# Mutating a minibinder against a DUF6642 family protein

The target was a DUF6642 family protein from Hymenobacter.

Target sequence: MPPHKKNIVCIEGRWERDLTKLNSVAAGLQLLYENKVVAKQCCKQSHSAATTLSLLVEFTQKKYASFSIIYLSFHGSPNIIGFAKEAVTLEELQEKLANKLHGKILHFGSCQTLNVNKRVLTKFLKVTGARAISGFTKDIPFIESTLLDLLYFERCQYRKEMNHVEHDMSSHYSQLCKRLGFRLVTQEQ

Starting binder sequence: RTAFAELAELLKERRRTPPGSPEWRRIERAIRRVQARLDEFERRQAEARERGEPISKGEGLLAQLAD

Here is the predicted structure of the unmutated complex.
Amino acid sequence: MPPHKKNIVCIEGRWERDLTKLNSVAAGLQLLYENKVVAKQCCKQSHSAATTLSLLVEFTQKKYASFSIIYLSFHGSPNIIGFAKEAVTLEELQEKLANKLHGKILHFGSCQTLNVNKRVLTKFLKVTGARAISGFTKDIPFIESTLLDLLYFERCQYRKEMNHVEHDMSSHYSQLCKRLGFRLVTQEQ
Amino acid sequence: RTAFAELAELLKERRRTPPGSPEWRRIERAIRRVQARLDEFERRQAEARERGEPISKGEGLLAQLAD
């Protein structure tokens, strides 16, 4: 077992119009679990902003303290995660999660959501108390970005400090990180 | 500006507008038009996947096609 276990909760949108087709990042999280990279994981599907925010708040409860990684797997655009009929901005998330994310690493598996001025992200960390916020500044294809997400989650298990995770990502996966615009901003940076 | 960004602004404006007013009804129509663009995005993504084409986790390609 990795020394700095950070369990993963995923909240995921819909990727397939055909309801009988099961495209999901959940299979990747199961791969990490089956290989004992993480001790626990779960993935909850959400089709609305209200449900997503409610789940986020529920996972901030003390009984979920071991779920340090919150993985938001949605469509995105700059400053936004998207749903079929609505969109949520980083500011809206910040407001709802004020002082609720201490100990949490919030990762956006979505296109361009972190394509914002760094001050937006440092304010998000200050207001919410999160250890780190991560995601992508460019359009990301489903498979490559999901694989990078898994590599990132694995590095999180072997480092106590998130700035060491940042160094690992840039040293081990530099070409993929540059191509996808991987971005990680940590508390106290 | 992406369809998601436009939708986020319209939803914010709707919250600040008296329900049922003429302005509220105009905002509602704009919201429905943007939501139709997002539905087309989902439809085009499904077609691309059926052809085995790579798809994006964002609306960039389909926002261009919706124009």

All structures and binding outcomes here are computed predictions, with no experimental affinity measurements behind them.

## Step 1: T2E, E42P, R43K and Q45N

These four mutations together scored below the starting design, which remained the baseline. Near the binder's N-terminus, Glu2 lost the hydrogen bond that threonine had made to target Ser77. In helix 2, Pro42 lay against target Glu16 and Arg17 but gave up a salt bridge to Arg14, and Lys43 lost contact with target Arg17. Asn45 gained a hydrogen bond to the backbone of target Trp15. Proline may have disturbed the helix, though no single mutation could be blamed.

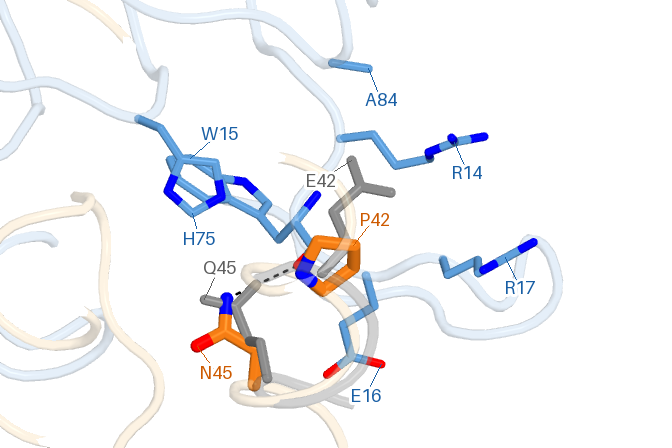
E42P and Q45N near target Arg14, Trp15, Glu16, Arg17 and His75, with old side chains gray, new ones orange and target residues blue. Only one of the repeated predictions is pictured each time, with dashes for its possible hydrogen bonds; the text counts only contacts that most of the models share.

## Step 2: K57Q

The loop mutation K57Q ranked lower than the baseline. Binder Lys57 had nestled among target Trp15, Ile140 and Phe142, hydrogen-bonding to Thr146 and pairing its backbone with Gly76 and Ile140. With glutamine, the binder could not be placed reliably. The site probably needed a longer, positively charged side chain.

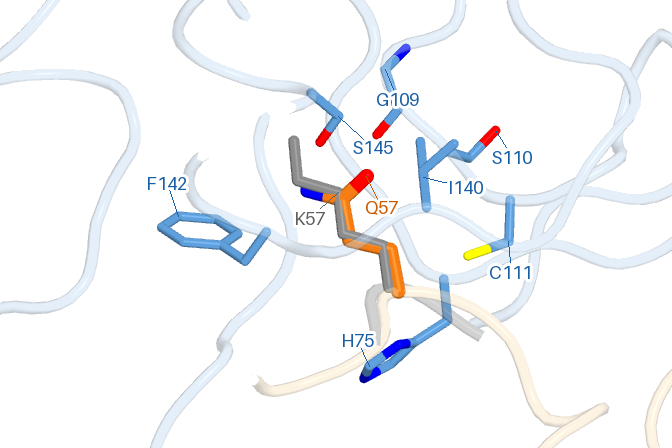
K57Q among target His75, Ser110, Ile140 and Phe142.

## Step 3: L38E

Replacing Leu38 in helix 2 with glutamate also scored below the baseline. The leucine had only grazed target Phe83 and Ala84, yet the variant had no dependable binding geometry. Such light contacts explained little, although a charge may have been costly beside these nonpolar residues.

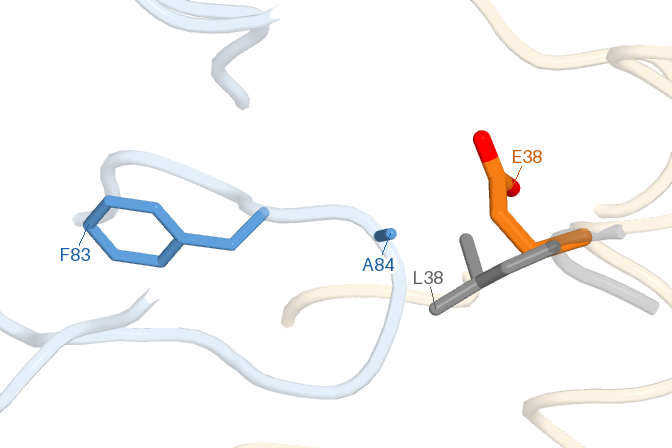
L38E beside target Phe83 and Ala84.

## Step 4: K57R

K57R ranked about level with the baseline and was not kept. Binder Arg57 preserved lysine's contacts with target Trp15, Ile140 and Phe142, added hydrogen bonds to Tyr71, Ser145 and the Gly109 backbone, and formed a salt bridge with Asp149. Set beside the glutamine result, this suggested that length and positive charge mattered, while extra polar bonds brought no net benefit.

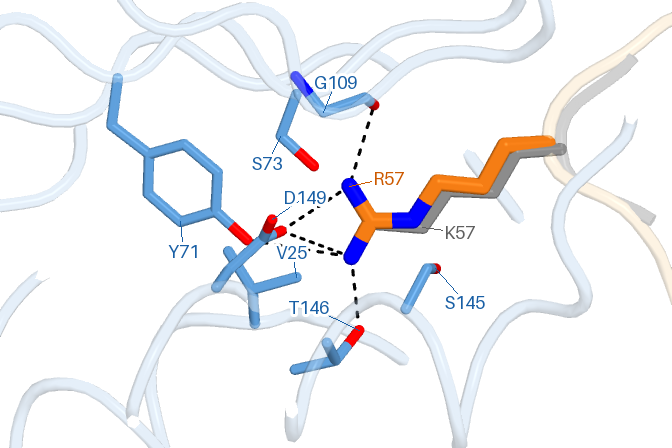
K57R with target Tyr71, Gly109, Ser145, Thr146 and Asp149.

## Step 5: R49E

The charge reversal R49E, in helix 2, ranked lower. Binder Arg49 had formed a salt bridge with target Glu16 and rested against Asn23. Glutamate left the binder's position uncertain, plausibly because attraction to that target carboxylate had become repulsion.

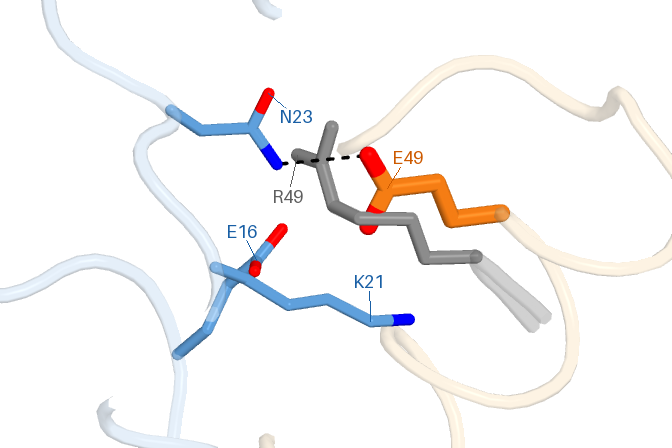
R49E near target Glu16, Lys21 and Asn23.

## Step 6: R15Y

With R15Y in helix 1, the design scored below the baseline. Binder Arg15 had reached target Glu92 through a salt bridge, which neutral tyrosine could not reproduce. No convincing complex emerged, suggesting that this charge pair helped hold the helix on the target.

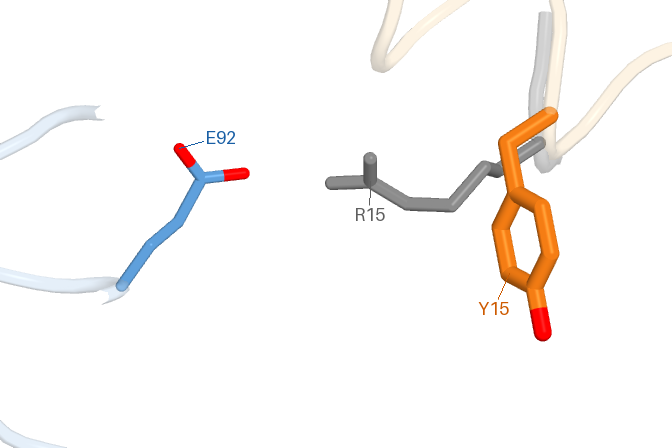
R15Y beside target Glu92.

## Step 7: S56A

S56A scored above the starting design and became the baseline. Both serine and alanine at this loop position only brushed the target around Cys111 and Pro141. The clearer changes occurred next door, where binder Lys57 gained a hydrogen bond to target Ser73, contact with Ser110 and backbone pairing with Cys111, while losing its backbone bond to His75. Removing the hydroxyl may have let the loop settle more favorably.

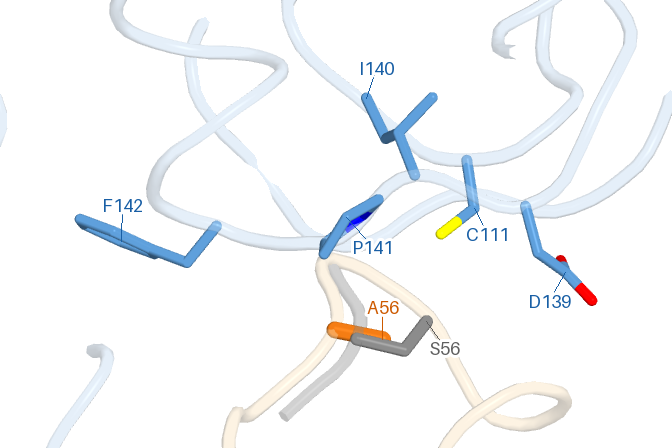
S56A near target Cys111, Asp139, Ile140, Pro141 and Phe142.

## Step 8: F4S, R15Y, R43W and I55V

This combination ranked far lower than the baseline, and its placement on the target was unreliable. In helix 1, serine removed the ring that had leaned on target His75, Gly82 and Ala87, and tyrosine again removed the charge paired with Glu92. Binder Arg43 in helix 2 had touched target Arg17, while loop residue Ile55 had lain against Phe142. R15Y had been unfavorable alone, but the other mutations' shares were unresolved.

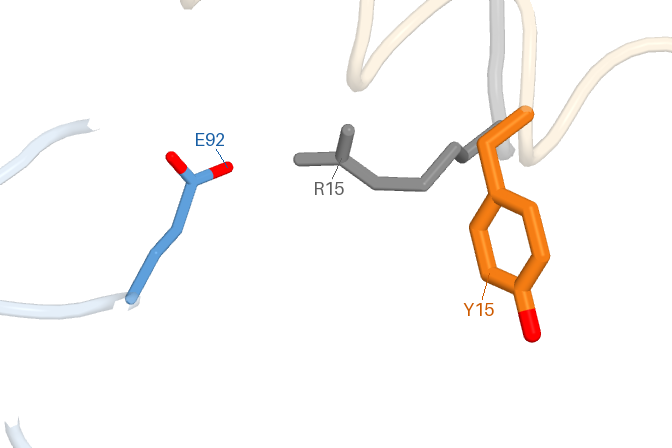
R15Y near target Glu92, with the variant laid onto the earlier design's pose.

## Step 9: E42F

E42F, in helix 2, ranked higher and joined S56A in the baseline. The binder traded glutamate's salt bridge to target Arg14 for an aromatic ring set against His75 and Ala84. Binder Gln45 also gained a hydrogen bond to target His75, as binder Gly58 lost one. Covering this patch with a nonpolar ring was apparently worth more than an ion pair that competed with water.

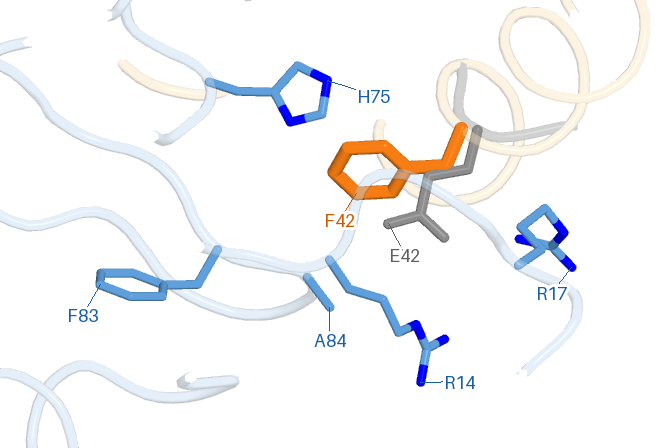
E42F among target Arg14, Arg17, His75, Phe83 and Ala84.

## Step 10: Q35R

The helix 2 mutation Q35R left the ranking essentially unchanged and was set aside. Like glutamine, arginine lay along target Lys85 and hydrogen-bonded to its backbone. Either side chain could donate to a backbone carbonyl, which probably made them interchangeable.

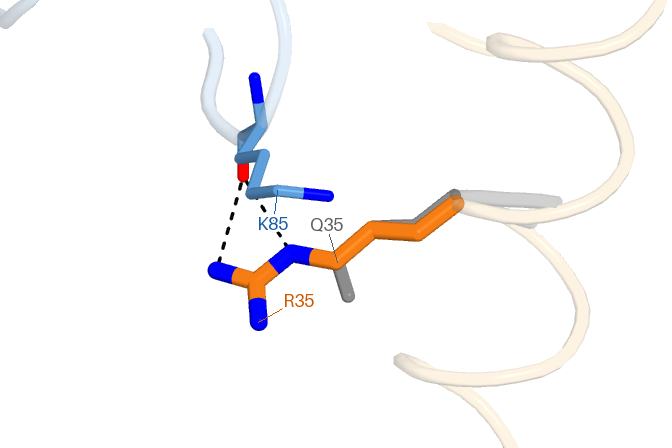
Q35R beside target Lys85.

## Step 11: F4W, Q45L, K57R and L65E

Together these mutations scored below the baseline. Binder Trp4 kept most of phenylalanine's contacts and added a hydrogen bond to the backbone of target Phe83, and binder Arg57 again reached target Asp149. However, Leu45 lost glutamine's hydrogen bond to target His75, and Glu65 in helix 3 lost leucine's faint contact with target Asp139, perhaps through repulsion. K57R had been neutral alone, so suspicion fell on the other three.

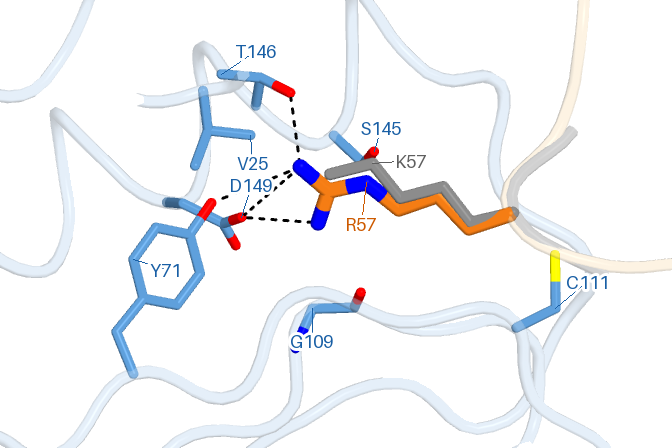
K57R with target Tyr71, Gly109, Cys111, Thr146 and Asp149.

## Step 12: F4H, F42L, R49N and E59Y

The resulting design scored far below the baseline. Binder His4 hydrogen-bonded to target Ser77 but lost contact with His75. Leu42 likewise left target His75 and Ala84 for Arg17, and binder Phe41 also came off target His75. Asn49 lost the salt bridge to target Glu16, while Tyr59 in the loop merely skimmed the surface. Uncovering the histidine and breaking the charge pair were both plausible causes.

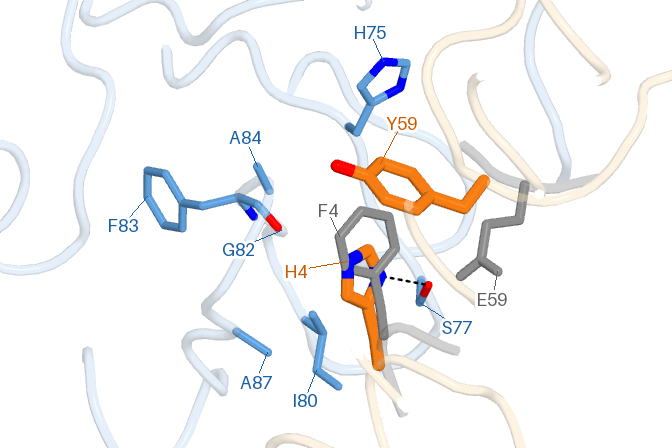
F4H and E59Y near target His75, Ser77, Gly82, Phe83 and Ala84.

## Step 13: A8R, F42Y, I55L and L65A

These mutations ranked far lower than the baseline. Arg8 in helix 1 gained a salt bridge to target Glu92, and Leu55 extended its contacts to target Trp15, Glu16 and Asn23. Meanwhile, Ala65 made no lasting contact, and Tyr42 shifted from target His75 and Ala84 to Arg17, as leucine had. The added hydroxyl may have fitted poorly, though it was never tested alone. More contacts evidently did not guarantee stronger predicted binding.

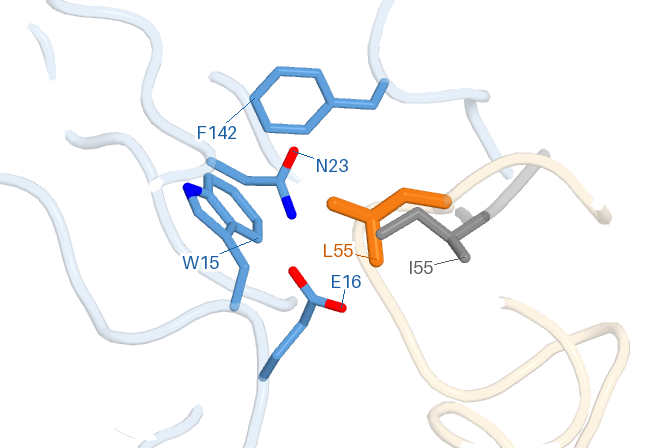
I55L with target Trp15, Glu16, Asn23 and Phe142.

## Step 14: Q64L

Q64L, in helix 3, scored on a par with the baseline and was not retained. Glutamine had only fleetingly met target Asp139, and leucine made no stable contact. This position probably lay too far out to matter.

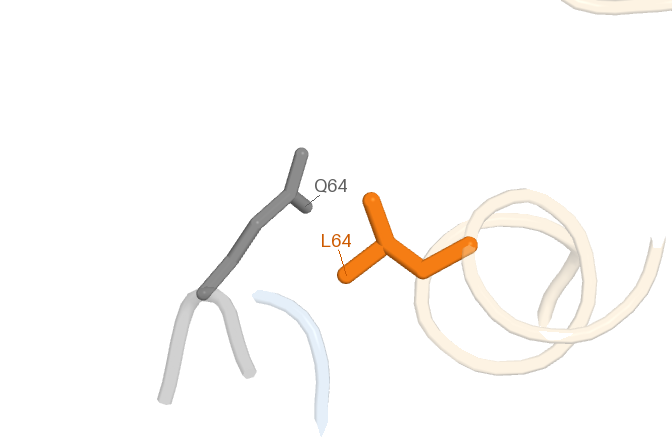
Q64L, with the old binder laid onto the new pose and no target residue close enough to draw.

## Step 15: F4Y, Q35R, Q45F and L61N

This set scored above the baseline, and all four mutations were kept. Binder Phe45 exchanged glutamine's hydrogen bond for ring contacts with target Trp15, Glu16 and His75, and binder Phe42 now reached that tryptophan and glutamate too. Tyr4 stayed against target His75 and Gly82 and hydrogen-bonded to the Phe83 backbone. Arg35 preserved the contacts with target Lys85, and loop residue Asn61 remained marginal near target Asp139.

The enlarged aromatic cluster was a plausible source of the gain, since Q35R had been neutral alone and Trp4 had bonded to the same target backbone in a lower-ranking design. Still, no variant isolated the cause.

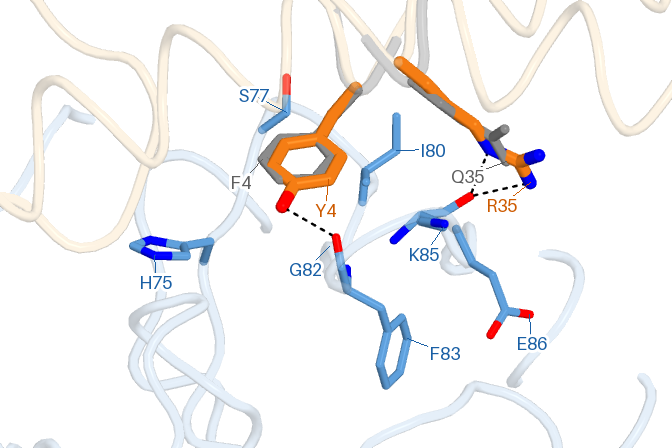
F4Y and Q35R near target His75, Gly82, Phe83, Lys85 and Glu86.

## The final design

The best design carried F4Y, Q35R, E42F, Q45F, S56A and L61N. It ranked far higher than the start, with a confidently predicted interface.

Final binder sequence: RTAYAELAELLKERRRTPPGSPEWRRIERAIRRVRARLDEFFRRFAEARERGEPIAKGEGNLAQLAD

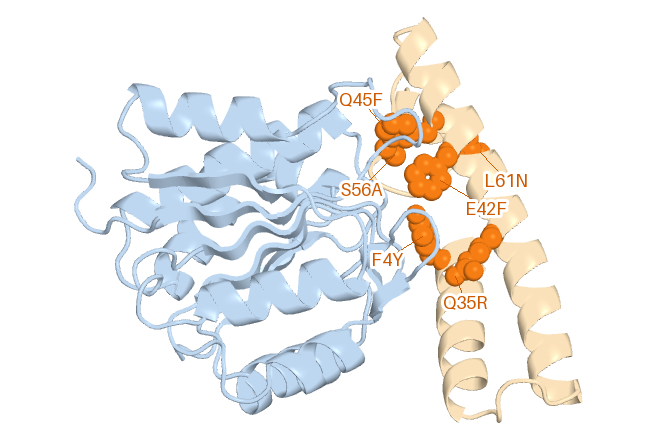
The final complex, with the target pale blue, the binder pale orange and side chains that differ from the start as orange spheres.

## What the target wants

The predictions favor a long, positive side chain, lysine or arginine, at binder position 57, reaching past target Trp15, Ile140 and Phe142 toward Asp149. Alanine is preferred to serine beside it at 56. They also favor aromatic rings at binder positions 4, 41, 42 and 45 around target His75 and Trp15. Phenylalanine at 42 has direct support, whereas Tyr4 and Phe45 were favored only as part of a group, and Phe41 was never varied. Arginines at binder positions 15 and 49 complement target Glu92 and Glu16, while positions 35 and 64 tolerated the substitutions tried.

The predictions disfavor glutamine at binder position 57, glutamate at 38 or 49, and tyrosine at 15. Proline, leucine and tyrosine at 42 appeared only in lower-ranking combinations and warrant caution.